The target was the addiction module antidote protein of Bartonella, or possibly one domain of it, with the sequence: MKTTPFKPEEYLETTEEQQIFLNEAFKTGDAAHIADALGIVARAQNMSALAKETNRERSGLYRSLSKTGDPKLSTLVAVLSALNLQLSVQSSTS

The starting design was a 65-residue minibinder: SLEELKEEVKKELEKLIAEGVEVSDEQIKKALEEAEEFYNAGYGPIYIDLFAAKIRRKSEEKKAQ

A model of the two together, with the target as the first chain:
């Protein structure tokens, strides 16, 4: 059992580390995990600025970017864009 | 499993040492503790890549001094 909350955003100091974190989350294919990972990176940068840039309420962004959230595709794209990222696809290999 | 993650962290540490990165016993203990925290939060596998990126970056910063 923990004595302090684990805050993975504190370990994401550089954009490279944030990209590594997001890439692995996307590889899981789990929407809840992906939403949570985006929330973690958003907290690592600046959630208030991100909310402003995406023209969204800060509290709503917190809720949608969580393990219990289900962000719309538009939210996902807007958040990635505000983080200077874009969606792309690549083949999985067998 | 947590055991597999810890083994991968140890392998990454050995790789970094072979590359010339200084790693103390305290850093090894802290890396294993952090790996467990990431594992328990559901982010275990990515800790290895994060750890490697951090250690290489800090090594480059030392060389720039």
């Amino acid at each position: 059992m923990k004595t302090t909350p684990f805050k993975p955003e504190e370990y994401l100091e550089t954009t490279e580390e944030q990209q590594i974190f997001l890439n692995e989350a996307f590889k899981t294919g789990d929407a809840a995990h992906i939403a949570d990972a985006l929330g973690i990176v958003a907290r690592a940068q600046n959630m208030s600025a991100l909310a402003k840039e995406t023209n969204r309420e800060r509290s709503g962004l917190y809720r949608s970017l969580s393990k219990t959230g289900d962000p719309k595709l538009s939210t996902l794209v807007a958040v990635l864009s505000a983080l200077n990222l874009q969606l792309s696809v690549q083949s999985s290999t067998s | 499993s947590l055991e597999e993650l810890k083994e991968e962290v140890k392998k990454e540490l050995e790789k970094l040492i072979a590359e010339g990165v200084e790693v103390s016993d305290e850093q090894i203990k802290k890396a294993l503790e952090e790996a467990e925290e990431f594992y328990n939060a559901g982010y275990g596998p990515i800790y290895i890549d994060l750890f490697a990126a951090k250690i290489r970056r800090k090594s480059e910063e030392k060389k720039a001094q």

The site combined a hydrophobic surface, including target Phe6, Pro8, Tyr11, Leu12, Phe21 and Ile40, with an acidic border of Glu13, Glu17, Glu24 and Asp36. The binder's second helix lay against target Phe6, Pro8 and Tyr11, and its third helix covered the rest. All structures and effects on binding described here came from computation rather than measurement. Each round edited the parent, meaning the best design up to that point.

Round 1 changed binder Phe38 to Gln and Leu50 to Tyr, and predicted binding was weaker. In the parent, Phe38 on helix 2 rested against target Phe6, Pro8 and Tyr11, while Leu50 on helix 3 met target Leu12 and Glu17. The variant could not be placed reliably. Lost aromatic packing and crowding by the larger tyrosine were both plausible causes.

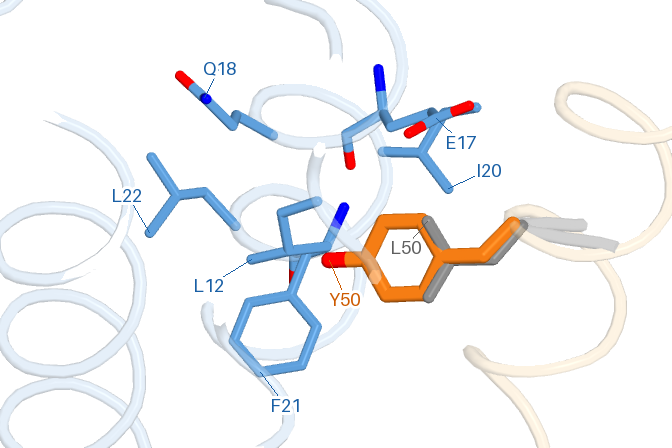
Leu50 to Tyr, laid onto the parent's pose, with the old side chain gray, the new one orange, and target Leu12, Glu17, Ile20 and Phe21 blue. Each close-up shows one of several predicted models, with close polar atoms joined by dashes; the text goes by what most predictions agree on, which may be fewer bonds.

Round 2 combined Phe38 to Tyr, Tyr43 to Met and Ile46 to Arg, a set predicted to be harmful. On helix 3, Tyr43 had packed against target Phe21, His33 and Ile40 and hydrogen-bonded to target Asp36 and the Ala37 backbone, while Ile46 had touched target Phe21 and Glu24. Methionine lacks tyrosine's ring and hydroxyl, but the new pose was uncertain and no single edit could be blamed.

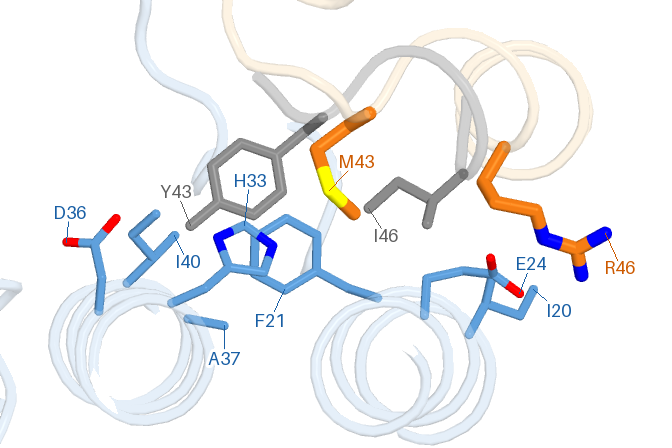
Tyr43 to Met and Ile46 to Arg, with target Phe21, Glu24, His33 and Asp36.

In round 3, Glu34 to Leu left predicted binding about the same. Both side chains leaned from helix 2 onto target Tyr11, suggesting that this contact did not need a charge.

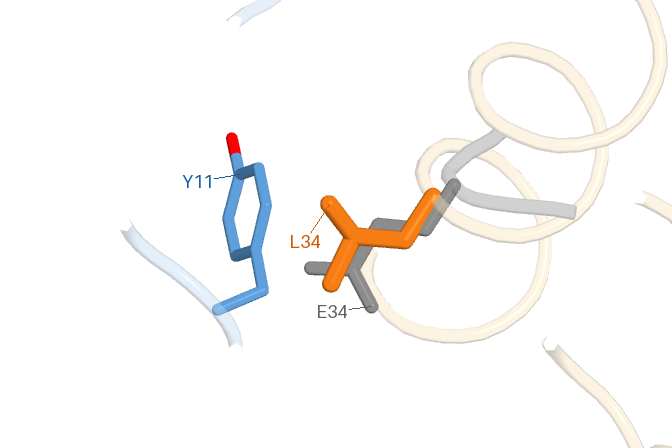
Glu34 to Leu, beside target Tyr11.

Tyr43 to Leu and Ala53 to Tyr, in round 4, were together predicted to be harmless. Leu43 met target Pro8, Phe21 and Ile40 but gave up tyrosine's hydrogen bonds. Further along helix 3, Tyr53 covered target Glu16, Glu17 and Ile20, a patch that alanine hardly reached. A gain may have offset a loss, and the starting design remained the parent.

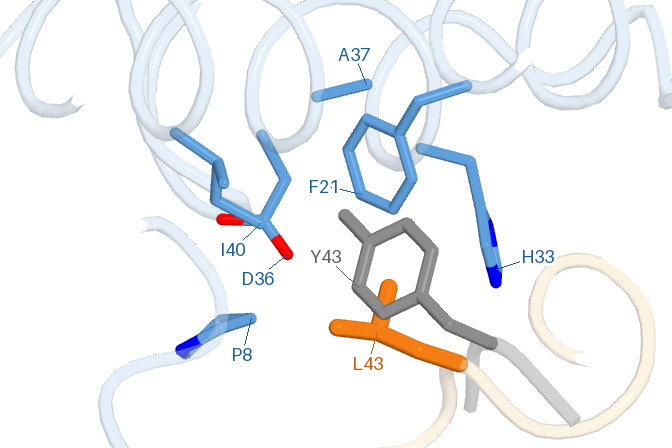
Tyr43 to Leu, with target Pro8, Phe21, Asp36 and Ile40.

Round 5 changed Lys10 to Leu, Glu37 to Arg and Ile46 to Glu, and the modelled interaction got stronger. Glu46 kept isoleucine's packing against target Phe21 and Glu24, and added a hydrogen bond to target His33. Arg37, on helix 2, touched target Phe6 as glutamate had, while position 10 on helix 1 lay outside the interface. The new bond was a plausible contributor, and all three edits were carried forward.

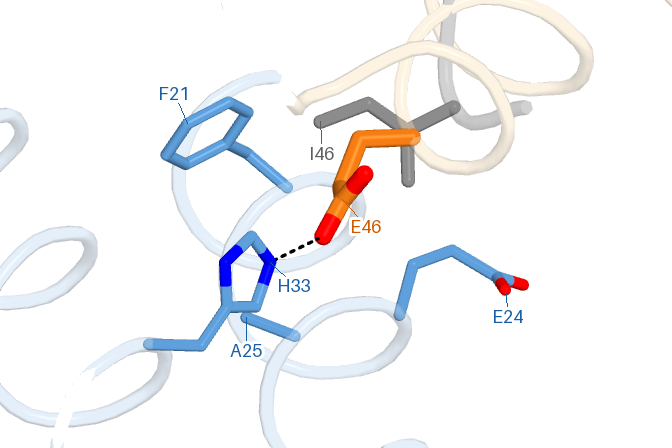
Ile46 to Glu, with target Phe21, Glu24, Ala25 and His33.

Round 6 paired Asp49 to Glu with Glu60 to Ala, both on helix 3, and was predicted to be helpful. Position 49 stayed near the like charge of target Glu24, but the longer side chain now packed against it. Ala60 made no stable contact, though removing an acid may have suited this acidic site. The variant became the parent.

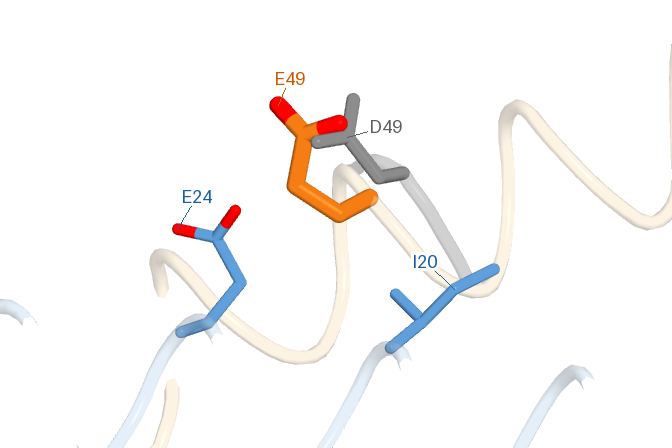
Asp49 to Glu, with target Ile20 and Glu24.

With Arg37 to Lys and Glu46 to Ile in round 7, predicted binding was weaker. Lys37 still touched target Phe6 but lacked the hydrogen bond that Arg37 now made to the backbone of target Thr4. Ile46 packed against target Phe21, Glu24 and Ala25 but could not bond to target His33. Packing alone apparently did not replace the polar contacts.

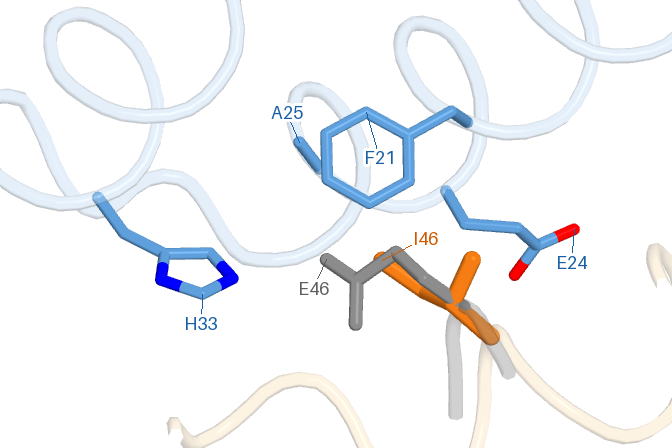
Glu46 to Ile, with target Phe21, Glu24, Ala25 and His33.

Round 8 introduced Phe38 to Ile and Glu49 to Arg, and the modelled interaction got much weaker. No dependable pose emerged, although arginine might have complemented target Glu24. Branched isoleucine may have been a poor substitute for a flat ring among target Phe6, Pro8 and Tyr11. This agreed with the earlier Phe38 replacements, but none was tested alone.

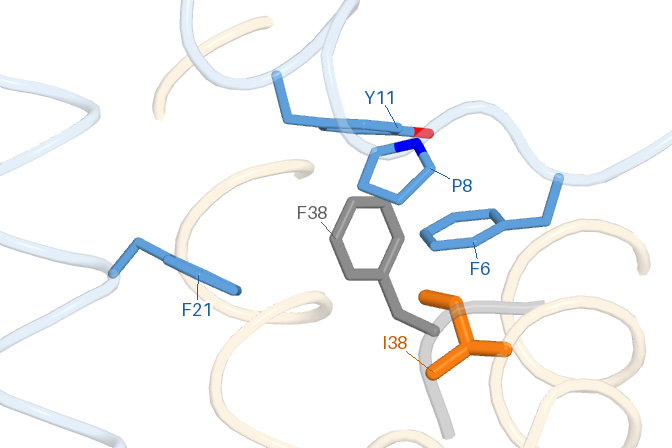
Phe38 to Ile, with target Phe6, Pro8, Tyr11 and Phe21.

Glu34 to Trp, in round 9, made little difference to predicted binding. The indole lay against target Phe6 and Tyr11, whereas this parent's glutamate only grazed the latter. Binder Arg37 meanwhile lost its bond to target Thr4, and the extra aromatic contact brought no evident net benefit.

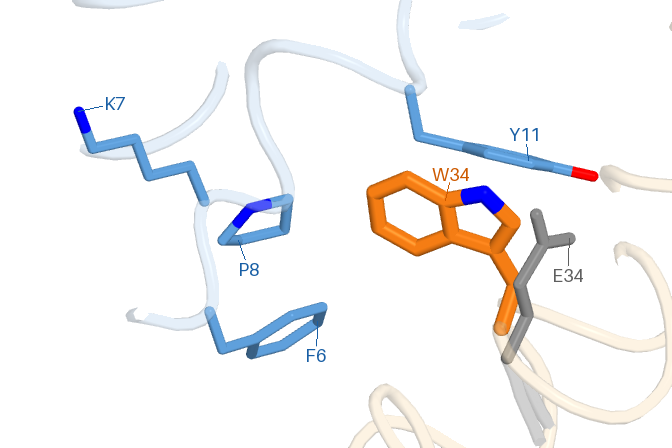
Glu34 to Trp, with target Phe6, Lys7, Pro8 and Tyr11.

Round 10 changed Leu50 to Asn, Phe51 to Tyr and Ala53 to Phe along helix 3, which was predicted to be harmful. In this parent, Leu50 spanned target Tyr11, Leu12, Glu17, Ile20 and Phe21. Asn50 kept only target Glu17, bonding to its backbone. Either ring at position 51 merely brushed target Tyr11, and Phe53 added packing on target Glu16, Glu17 and Ile20. The loss of hydrophobic contact at position 50 probably outweighed these additions.

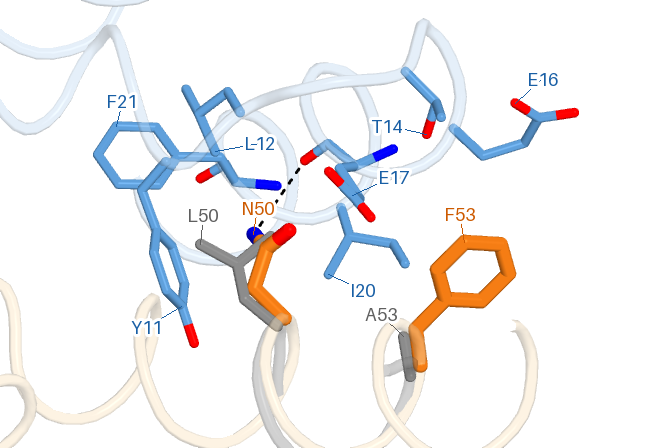
Leu50 to Asn and Ala53 to Phe, with target Leu12, Glu16, Glu17, Ile20 and Phe21.

In round 11, Arg57 to Met was predicted to be harmless. Methionine gave up a salt bridge from helix 3 to target Glu17 and scarcely reached that residue. Ion pairs at the edge of an interface compete with water, which could explain the tolerance.

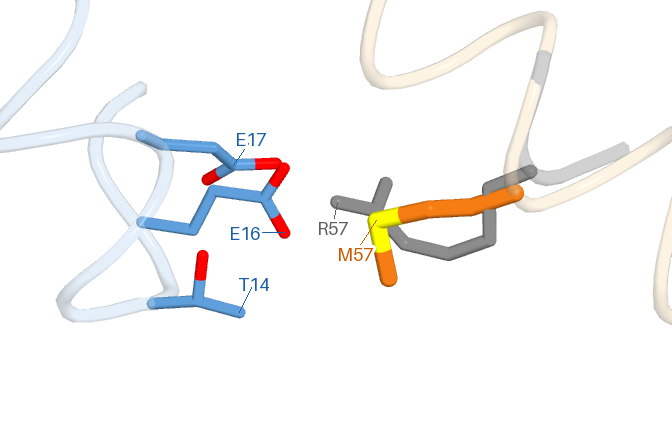
Arg57 to Met, with target Thr14, Glu16 and Glu17.

Round 12 changed Arg37 to Leu, and the modelled interaction held about steady. Leucine kept the contact with target Phe6 without the bond to target Thr4, so that bond seemed dispensable, pointing toward position 46 as the larger loss in round 7. The round 6 design remained the parent.

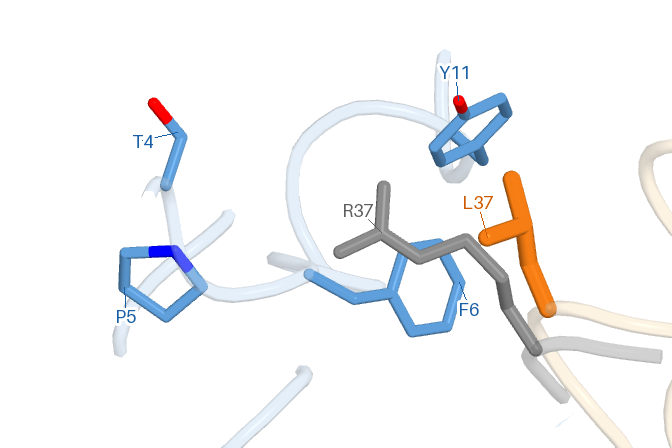
Arg37 to Leu, with target Thr4, Pro5, Phe6 and Tyr11.

Round 13 changed Leu50 to Val, and predicted binding was stronger. Like leucine, valine touched target Tyr11, Leu12, Glu17, Ile20 and Phe21. Around it, binder Tyr47 and Phe51 gained backbone hydrogen bonds to target Tyr11, and binder Glu34 regained its packing there. The shorter side chain may have let helix 3 settle more snugly against that tyrosine. The edit was carried forward.

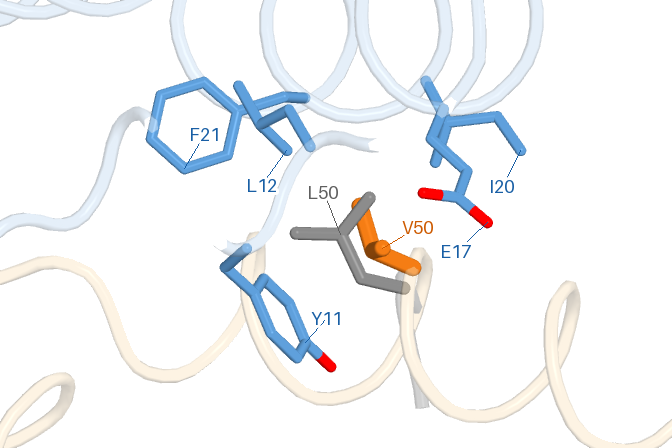
Leu50 to Val, with target Tyr11, Leu12, Glu17, Ile20 and Phe21.

Arg37 to Gln, Glu49 to Ser and Val50 to Leu, in round 14, were predicted to be very harmful. Leu50 reached only target Leu12 and Glu17, and the backbone bonds from binder Tyr47 and Phe51 to target Tyr11 disappeared. Gln37 stayed on target Phe6 but lost the bond to target Thr4. Ser49 gained a hydrogen bond to target Glu24, evidently too little to compensate.

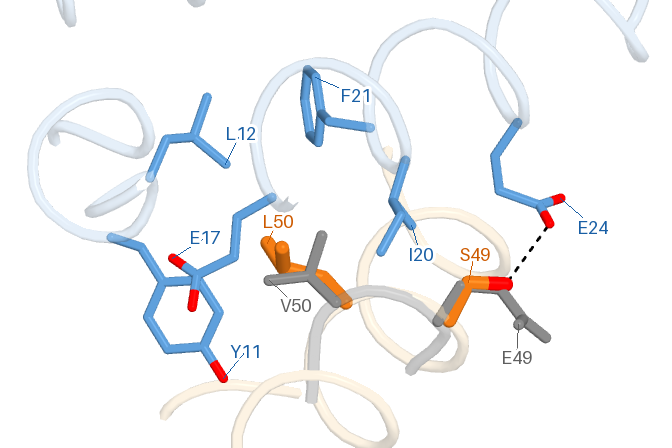
Val50 to Leu and Glu49 to Ser, with target Tyr11, Leu12, Glu17 and Glu24.

In round 15, Arg37 to Lys and Glu49 to Asp made predicted binding much weaker. Both edits preserved charge, yet Lys37 lost the bond to target Thr4, and Asp49 stayed near target Glu24 without packing on it. Binder Tyr47 let go of target Tyr11, and binder Glu46 lost a bond that it made to the backbone of target Ala25 in the parent. Shortening position 49 may have unsettled helix 3, though lysine could also have contributed.

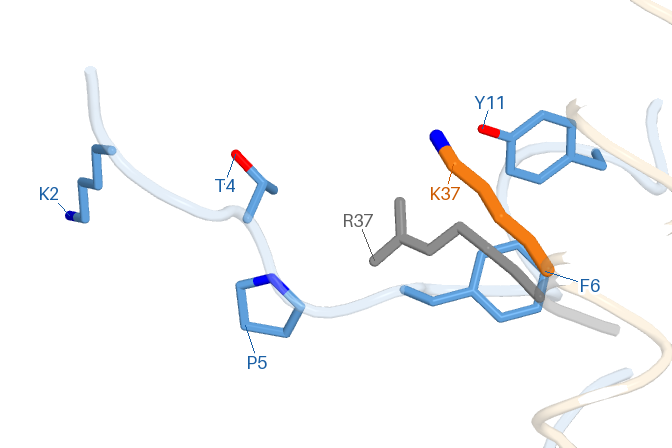
Arg37 to Lys, with target Lys2, Thr4, Pro5 and Phe6.

Round 16 brought together Tyr43 to Leu, Glu46 to Thr and Val50 to Leu, and the modelled interaction got far weaker. Leu43 and Thr46 both still touched target Phe21, but the hydrogen bonds to target Asp36, Ala37, His33 and Ala25 were gone. Leu50 again covered less than valine, and the neighbouring backbone bonds to target Tyr11 were lost. Unlike in round 4, there was no ring at position 53 that might have compensated.

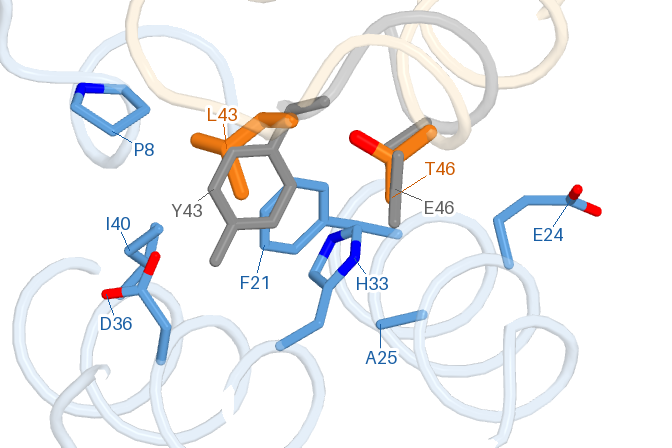
Tyr43 to Leu and Glu46 to Thr, with target Phe21, Ala25, His33 and Asp36.

Round 17 changed Glu7 to Ala, Phe51 to Met and Lys62 to Arg, leaving predicted binding essentially level. Binder positions 7 and 62 lay outside the interface. Met51 only skimmed target Tyr11, and the backbone bonds from positions 47 and 51 were lost, so those bonds alone probably did not explain valine's advantage.

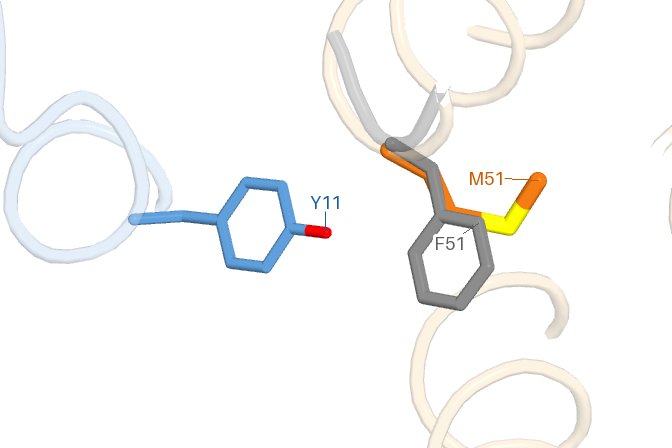
Phe51 to Met, beside target Tyr11.

Glu8 to Arg, Lys30 to Thr and Lys58 to Ala, one on each binder helix, were predicted to be harmless in round 18. None of these positions held the target before or after. Binder Arg57 traded its salt bridge with target Glu13 for one with target Glu16.

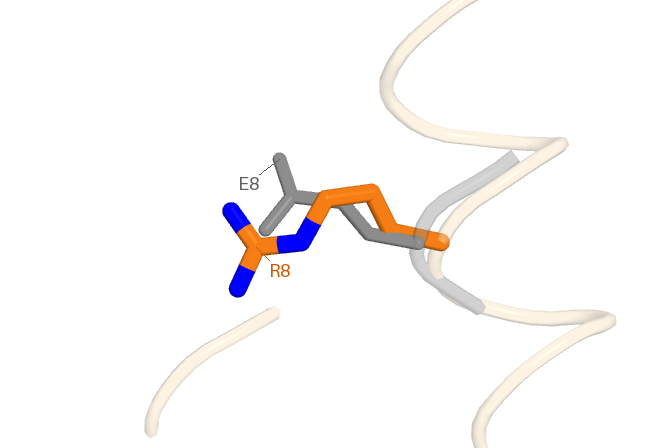
Glu8 to Arg, with no target residue near enough to draw.

In round 19, Ser24 to Thr left the modelled interaction about unchanged. This binder loop position made no lasting contact with either side chain.

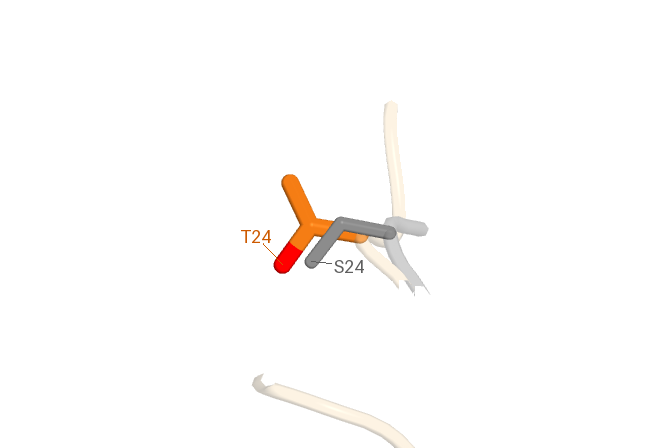
Ser24 to Thr, with no target residue near enough to draw.

The best design overall came from round 13, and its predicted binding was far stronger than that of the starting design, with a confidently modelled interface. It carried Lys10 to Leu, Glu37 to Arg, Ile46 to Glu, Asp49 to Glu, Leu50 to Val and Glu60 to Ala, giving the sequence: SLEELKEEVLKELEKLIAEGVEVSDEQIKKALEEAERFYNAGYGPEYIEVFAAKIRRKSAEKKAQ

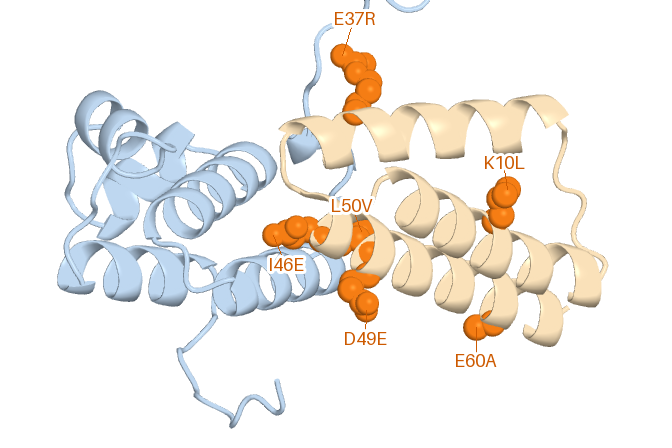
The final complex, with the target pale blue, the binder pale orange, and side chains that differ from the start as orange spheres.

Overall, the predictions favored a binder that covered the target's hydrophobic surface and hydrogen-bonded along its border. The clearest preference was at binder position 50, where compact, nonpolar valine outdid leucine. Combined edits supported, less directly, Phe38 against target Phe6, Pro8 and Tyr11; Tyr43 packing on target Phe21 while bonding to target Asp36; Glu46 reaching target His33; and Glu49, long enough to pack on target Glu24. Binder Lys54 paired with target Glu13 and Glu17 but was never varied. Binder positions 34 and 57 tolerated the replacements tried, and position 37 accepted arginine or leucine against target Phe6. The predictions argued against replacing Phe38, placing a bulky or polar residue at position 50, giving up the hydrogen bonds of Glu46, and assuming that an edit was safe because it preserved charge.